# Side-chain substitutions in a minibinder against RteC

The target was the RteC protein from Weeksellaceae.

Target sequence: MNVTINIDYGQLCVINSVMSELDQITFSGLKRNLKTIVSICFDLREKLLKKAISTRNSKKAFKLKLKYYMAEALLNYLVEFEIYFEASPGSYAGNTLIMVKNQLHQQLQ

Starting binder sequence: EDEAQEALEGLSPEALAQLVRVLIVYARTLREGKEQGIELTPEQTSAKVKEELPDAIDAVDAAEAAQ

Co-folded model of the target and the binder:
């Protein structure tokens, strides 16, 4: 089952900026259950980076298609990220994260 | 791919949220250490995360033990 969200390049760049916090993590030495979620989030990060490369010249919205488990991981990441890194209310980045979370939440029910 | 999907589907929504919460605080702990010139070991990082999120760690451990 696939989840599809509608975003544009600028919004995708916001997501990629948020996901860049994962770059701090070294996979080696992690506990097993943490390795599972990190592995999924690393695959998600790669997919989003590749999507940004392919869409960087587009000014129109596009569809980002995610497998169900990647969409679950992304939603949870964005929800928890806001708690611990506090995005500025009313900013472009903050509004992007709310819009993306709303689209994900609507489809993951 | 299939293994990753099954691993997530084996977790309750609450356990998944707690696991992601642990992940984010883990990353923040590493970054904060580097900003202070301290490179934490995985064990030191996990200990600090557990100090901040003891209930999240317990929930994740309980979910893993159930599976």

All structures and effects on binding described here were computed, and none was measured.

## 1. V20I

The starting binder served as the template, the best design so far. Its Val20, in helix 2, lay against target Ile37, Asn76, Tyr77 and Glu80. With V20I, predicted affinity was essentially unchanged, and valine was kept. Isoleucine met the same partners, while binder Leu19 and Leu23 lost their packing against target Ile37. The extra methylene group apparently redistributed contacts without a net benefit.

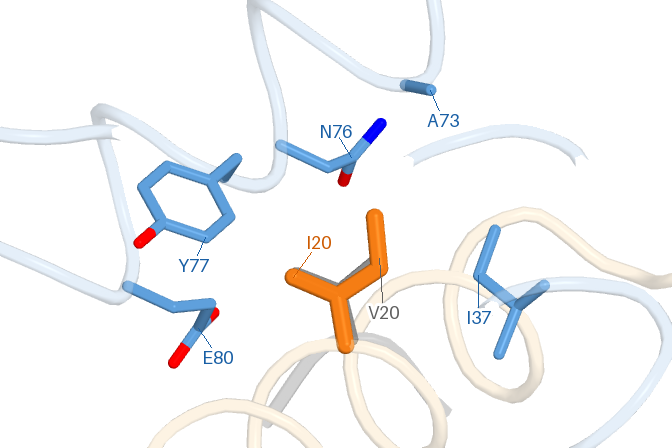
V20I, with the old side chain in gray, the new one in orange, and target Ile37, Asn76, Tyr77 and Glu80 among the residues in blue. Only one of the repeated predictions is pictured each time, with dashes for its possible hydrogen bonds; the text counts only contacts that most of the models share.

## 2. E1I

E1I replaced the binder's N-terminal glutamate, which formed a salt bridge with target Lys67. The candidate scored about level with the template and was set aside. Ile1 had no steady contact with the target, suggesting that the lost ion pair had contributed little, as is common at a flexible chain end.

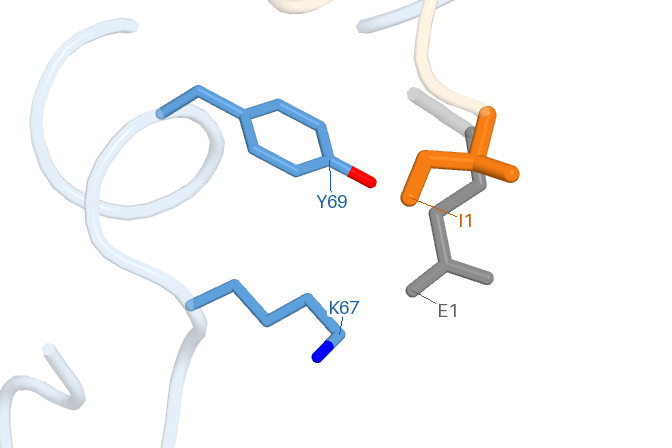
E1I, shown with target Lys67 and Tyr69.

## 3. I24G/D61A

Binder Ile24, in helix 2, sat among target Tyr77, Glu80, Phe81 and Phe85, whereas binder Asp61, in helix 4, only grazed target Asn33. Predicted affinity fell sharply with I24G/D61A, and the template stood. The candidate could not be placed reliably on the target. Glycine would strip packing from the aromatic cluster and might loosen the helix, but this pair did not separate the two effects.

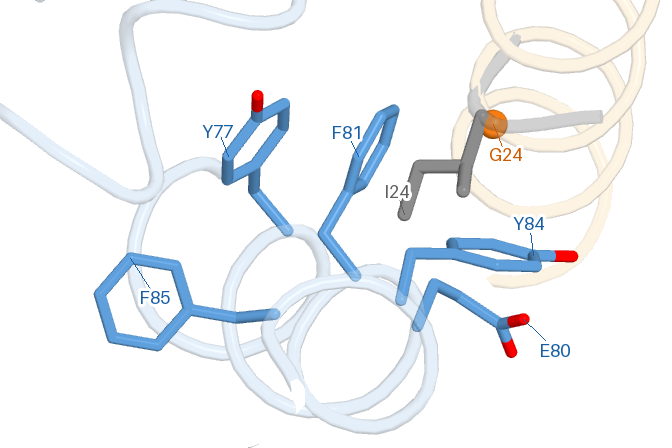
I24G amid target Tyr77, Glu80, Phe81, Tyr84 and Phe85.

## 4. P42I

Pro42, in the binder's third helix, rested on target Gly29. P42I left predicted affinity about where it had been and was not adopted. Isoleucine merely brushed target Ser28 and Gly29, so this loop probably offered little surface against which to bury a hydrophobic side chain.

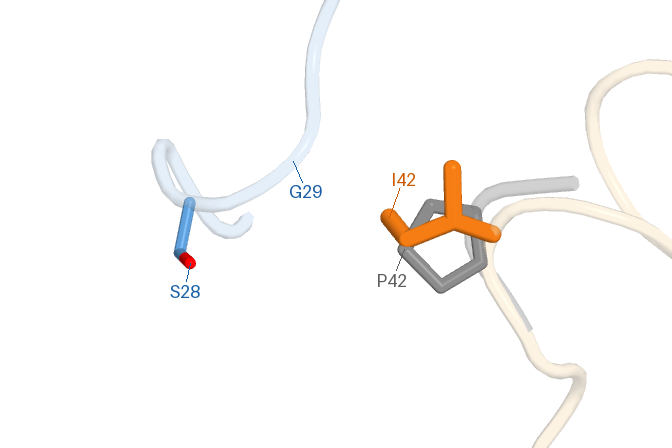
P42I beside target Ser28 and Gly29.

## 5. I24N

I24N put a polar amide where binder Ile24 met target Tyr77, Glu80, Phe81 and Phe85. This candidate scored below the template and was dropped. No dependable model of the complex emerged. Since asparagine was the only change, the result suggested that the aromatic cluster favored a nonpolar partner, consistent with the earlier glycine-containing candidate.

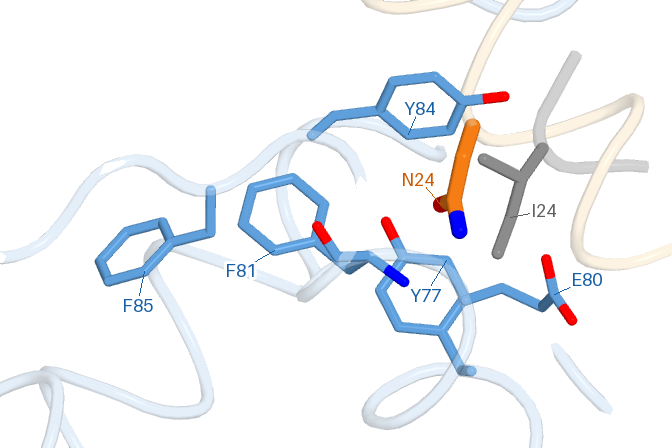
I24N with target Tyr77, Glu80, Phe81, Tyr84 and Phe85.

## 6. L19A/L23R

L19A/L23R altered two leucines in binder helix 2. Leu19 touched target Asn33, Leu34 and Ile37, and binder Leu23 lay against target Leu22, Ile25, Ile37 and Cys41. Predicted affinity decreased greatly, so both leucines stayed. The binding geometry was uncertain. Lost packing at position 19, a charge forced into nonpolar surroundings at position 23, or both could have been responsible.

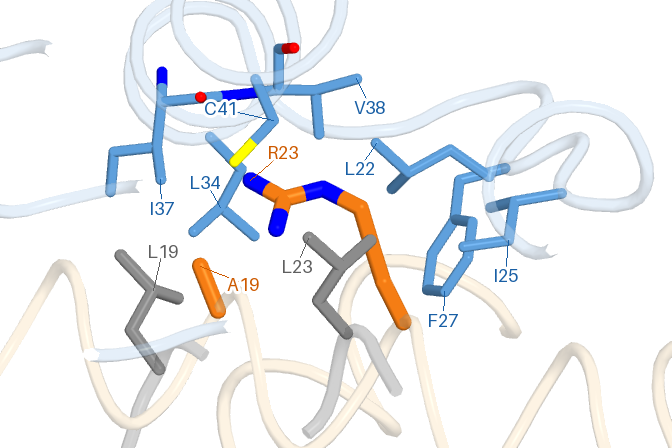
L19A/L23R near target Leu22, Ile25, Leu34, Ile37 and Cys41.

## 7. A27L

The methyl group of Ala27, in binder helix 2, contacted target Glu21 and Ile25. With A27L, predicted affinity rose sharply, and the candidate became the template.

Leucine kept both partners, reached target Leu22, Tyr77 and Phe85, and gained a backbone hydrogen bond with target Gln24. Nearby, binder Arg28 settled against target Tyr84, and binder Arg31 also formed a backbone hydrogen bond with target Gln24. Alanine had probably left a hydrophobic hollow unfilled, which leucine could occupy while still suiting a helix.

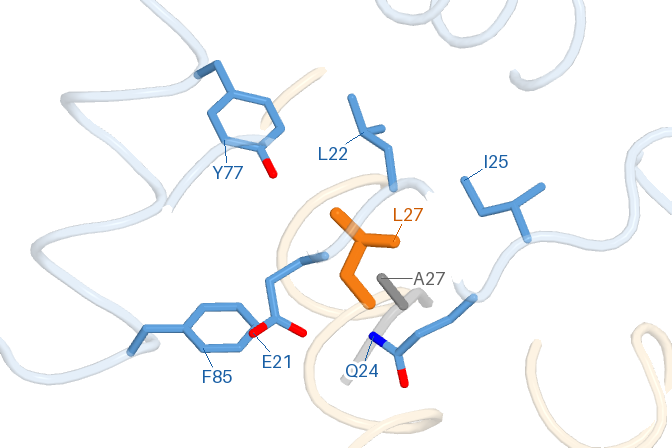
A27L among target Glu21, Leu22, Gln24, Ile25, Tyr77 and Phe85.

## 8. Q5R/V20M

Gln5, in binder helix 1, leaned on target Tyr69, while binder Val20 contacted target Ile37, Asn76, Tyr77 and Glu80. Q5R/V20M scored roughly even with the template, which was retained. Arg5 stayed on the same tyrosine, and Met20 extended to target Cys41 and Ala73 as well. The wider contact may have been offset by the cost of ordering flexible side chains, or the two substitutions may have cancelled.

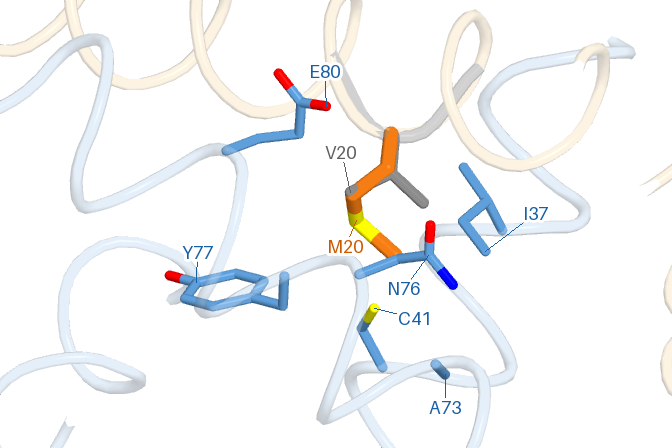
V20M with target Ile37, Cys41, Ala73, Asn76, Tyr77 and Glu80.

## 9. L16Q

In the template, Leu16 of helix 2 made only glancing contact with target Ile37, Glu72 and Asn76. L16Q increased predicted affinity and was carried forward.

Glutamine remained in light contact with target Glu72 and Asn76. Binder Leu8 shifted from target Tyr69 to Ile37, binder Glu9 took up contact with that tyrosine, and binder Val20 lost contact with target Glu80. An amide plausibly suited this polar edge better than a poorly buried leucine, although the repacking of helix 1 may also have mattered.

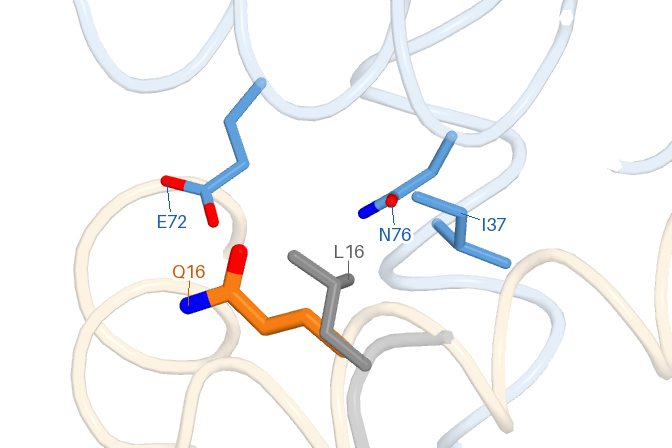
L16Q near target Ile37, Glu72 and Asn76.

## 10. K34H

Binder Lys34, in helix 2, scarcely reached target Gln24. The K34H candidate scored far below the template and was discarded. It had no reliable bound arrangement, and the faint original contact did not explain so large a loss.

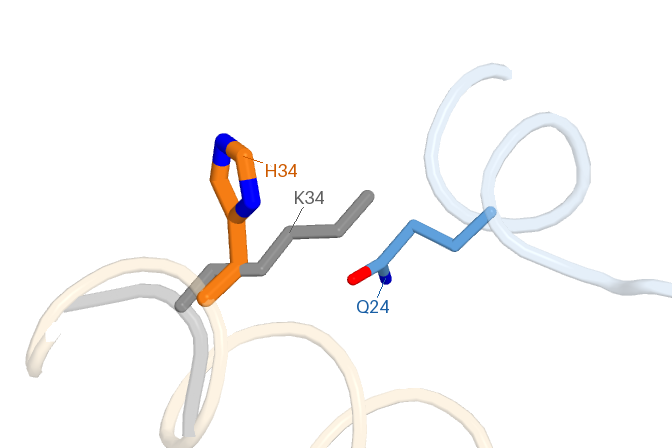
K34H laid onto the template's pose, beside target Gln24.

## 11. Q16K/R28V

In binder helix 2, Gln16 skimmed target Glu72 and Asn76, and binder Arg28 lay against target Tyr84 and Phe85. Predicted affinity fell steeply with Q16K/R28V, and neither substitution was kept.

Lys16 formed a salt bridge with target Glu72, and binder Val28 still touched both rings, but binder Glu9 left target Tyr69. Short, β-branched valine may have covered the rings less well or weakened the helix, though the lysine could not be excluded as a cause. A new salt bridge did not guarantee a better candidate.

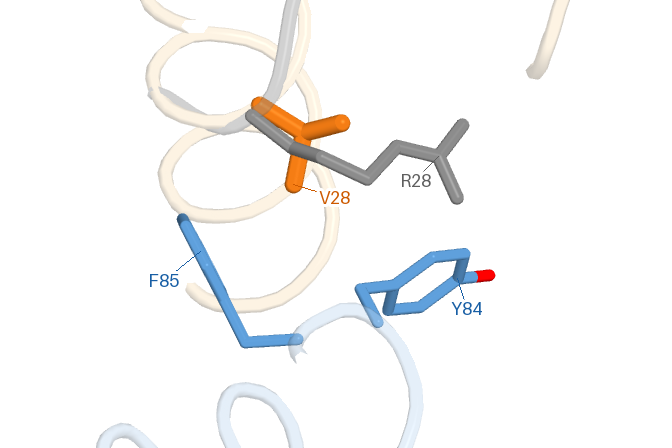
R28V against target Tyr84 and Phe85.

## 12. A17R

Ala17, in binder helix 2, was at the limit of contact with target Asn76 and Glu80. A17R made no appreciable difference to predicted affinity, so alanine remained. Arginine packed against target Asn76 without pairing with Glu80, and binder Leu27 lost contact with target Phe85. The position seemed to tolerate a large side chain without rewarding it.

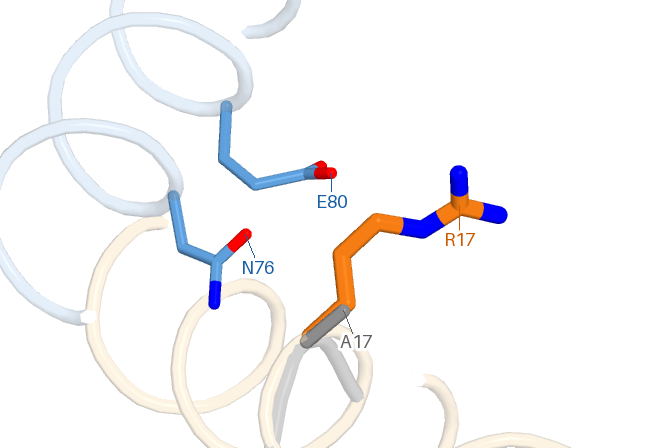
A17R alongside target Asn76 and Glu80.

## 13. R31Y/L53F

Arg31, in binder helix 2, engaged the target through a salt bridge to Glu21, a backbone hydrogen bond with Gln24 and packing against Phe85. Leu53, in a binder loop, lightly touched target Tyr84. R31Y/L53F scored far below the template and went no further. Its placement on the target was unresolved. Tyrosine could not preserve the salt bridge, a plausible cause, but the bulkier Phe53 might also have disturbed the binder.

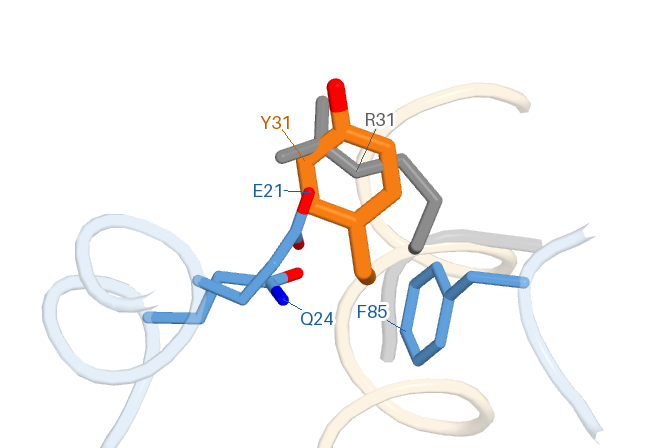
R31Y superimposed on the template's pose, with target Glu21, Gln24 and Phe85.

## 14. L8N/E52M

Binder Leu8, in helix 1, packed against target Ile37 and Ile40, while binder Glu52, in helix 3, just reached target Tyr84. With L8N/E52M, predicted affinity decreased markedly, and the template was kept.

Asn8 retained only target Ile40, and binder Met52 found no steady partner. Binder Glu9 and Arg28 also parted from target Tyr69 and Tyr84, respectively. A polar amide was probably a poor match for the isoleucines, although its effect was not isolated.

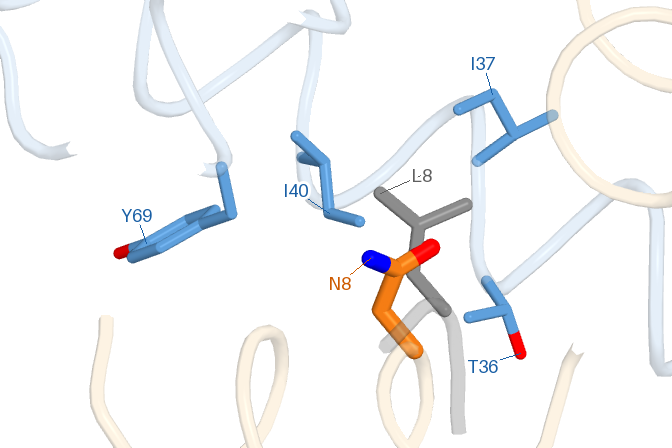
L8N with target Thr36, Ile37, Ile40 and Tyr69.

## 15. Q5E

Q5E exchanged the amide of binder Gln5, which rested on target Tyr69, for a carboxylate of similar shape. Predicted affinity fell, and glutamine stayed. Glu5 touched the same ring, so the contacts alone gave no explanation. Because arginine had been tolerated here alongside V20M, the penalty may have come specifically from negative charge.

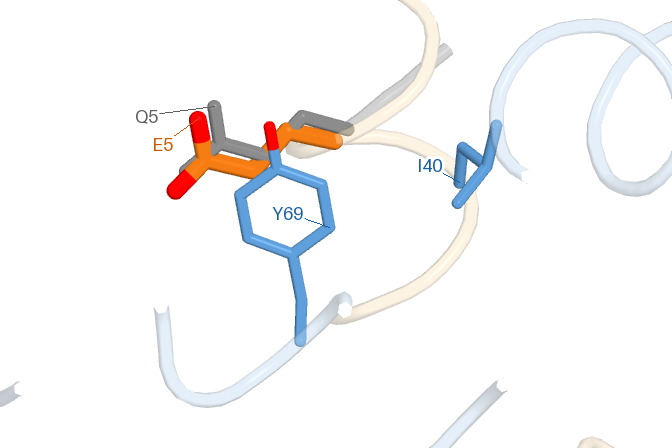
Q5E near target Ile40 and Tyr69.

## 16. L30I

The binder's Leu30, in helix 2, contacted target Gln24. L30I scored on a par with the template and was not retained. Isoleucine preserved the contact, although binder Leu27 and Arg31 lost their backbone hydrogen bonds with that glutamine. Those bonds therefore seemed to carry little weight.

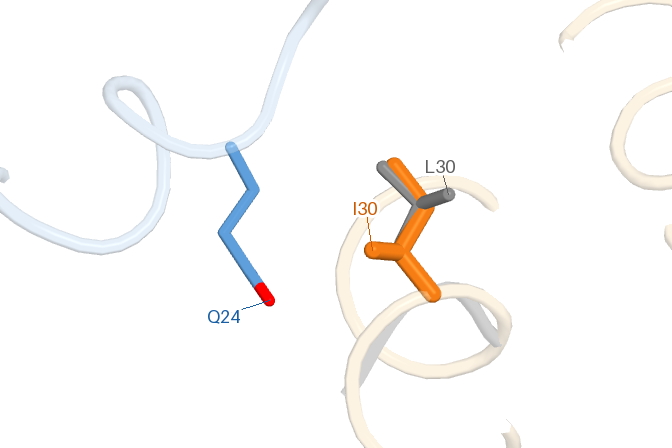
Binder substitution L30I beside target Gln24.

## 17. L8Y/E64F

Binder Leu8 lay on target Ile37 and Ile40. Glu64, in binder helix 4, formed a salt bridge with target Arg32 and a hydrogen bond with target Asn33. Predicted affinity rose with L8Y/E64F, and both substitutions entered the template.

Tyr8 kept both isoleucine contacts, reached target Ala73 and hydrogen-bonded to target Asn76. Binder Phe64 traded the polar interactions for packing against target Asn33 and Thr36, while binder Leu19 and Val60 left that asparagine. Tyrosine may have helped by combining a broad nonpolar face with a polar tip, but either ring, or both, could have produced the gain.

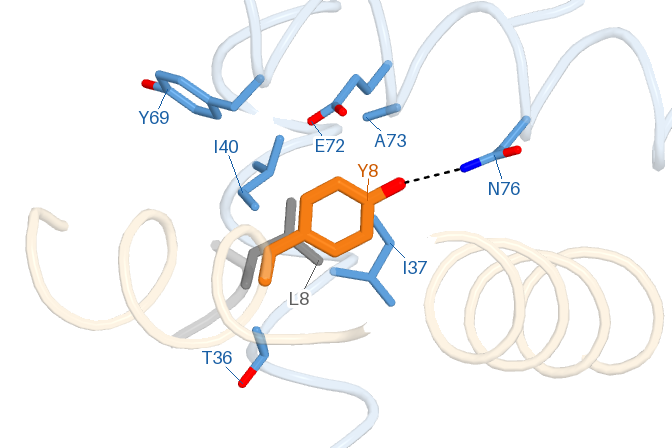
L8Y among target residues including Ile37, Ile40, Ala73 and Asn76.

## 18. A7W/L27M

Ala7, in binder helix 1, grazed target Thr36, and binder Leu27 nestled among target Glu21, Leu22, Ile25, Tyr77 and Phe85. A7W/L27M scored below the template and was set aside. Tryptophan made no more than the same marginal contact, while methionine kept every partner except target Phe85. Branched leucine possibly fitted the hollow better, though a cost from the tryptophan could not be ruled out.

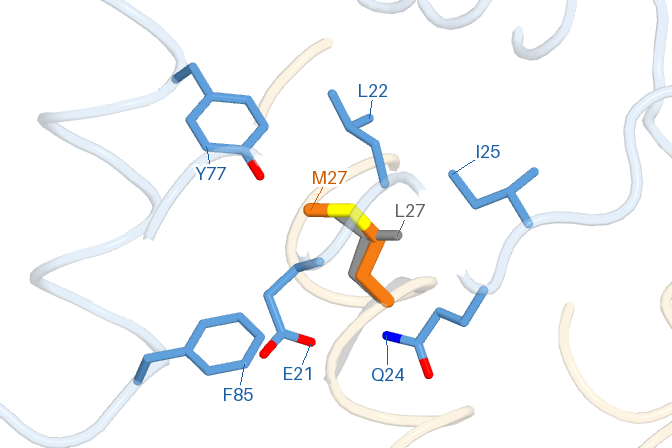
L27M with target Glu21, Leu22, Gln24, Ile25, Tyr77 and Phe85.

## 19. Y26F

Tyr26, in binder helix 2, rested against the target's Leu30 and Leu34. Predicted affinity held about steady with Y26F, and tyrosine was kept. Phenylalanine met the same two leucines, which suggested that the ring supplied the contact and the hydroxyl was dispensable.

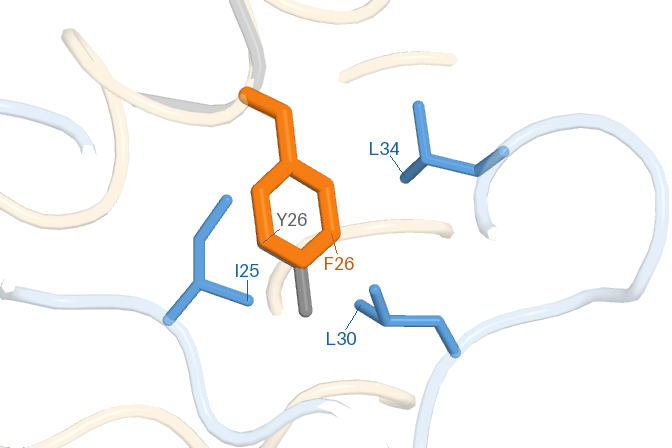
Y26F beside target Ile25, Leu30 and Leu34.

## The final design and what the target favors

The best design carried L8Y/L16Q/A27L/E64F. It scored far above the starting binder, and its interface was modelled with confidence.

Final binder sequence: EDEAQEAYEGLSPEAQAQLVRVLIVYLRTLREGKEQGIELTPEQTSAKVKEELPDAIDAVDAAFAAQ

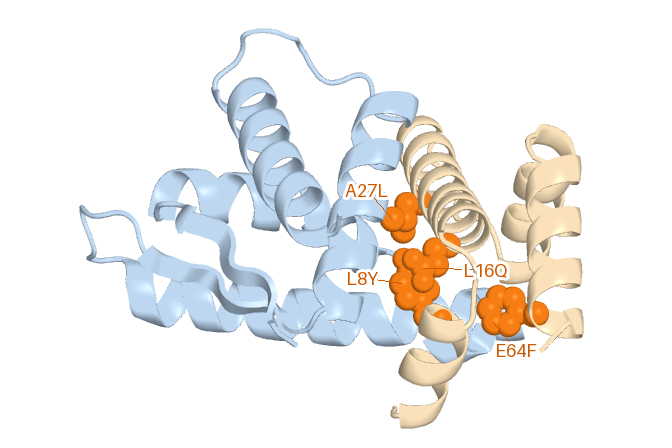
The whole final complex, with the target in pale blue, the binder in pale orange and the side chains that differ from the start as orange spheres.

The predictions favored a hydrophobic face on binder helix 2. The clearest preference was for leucine over alanine at position 27, reaching target Leu22, Ile25, Tyr77 and Phe85. Position 24 appeared to need a nonpolar side chain such as isoleucine against the target's aromatic cluster, and the leucines at 19 and 23 were best left in place, judged as a pair. Similar hydrophobic side chains were interchangeable at positions 20, 26 and 30.

Around this core, the predictions favored glutamine over leucine at binder position 16 and, as a pair, aromatic residues at 8 and 64. They also supported keeping binder Lys34, for reasons that remained unclear, and Arg28 and Arg31, on the evidence of double substitutions alone.

The substitutions to avoid, by these predictions, were glutamate at position 5, histidine at 34, asparagine at 24, and probably others that shrank the hydrophobic face or put charge into it. Changes at the peripheral positions 1, 17 and 42 brought no predicted benefit.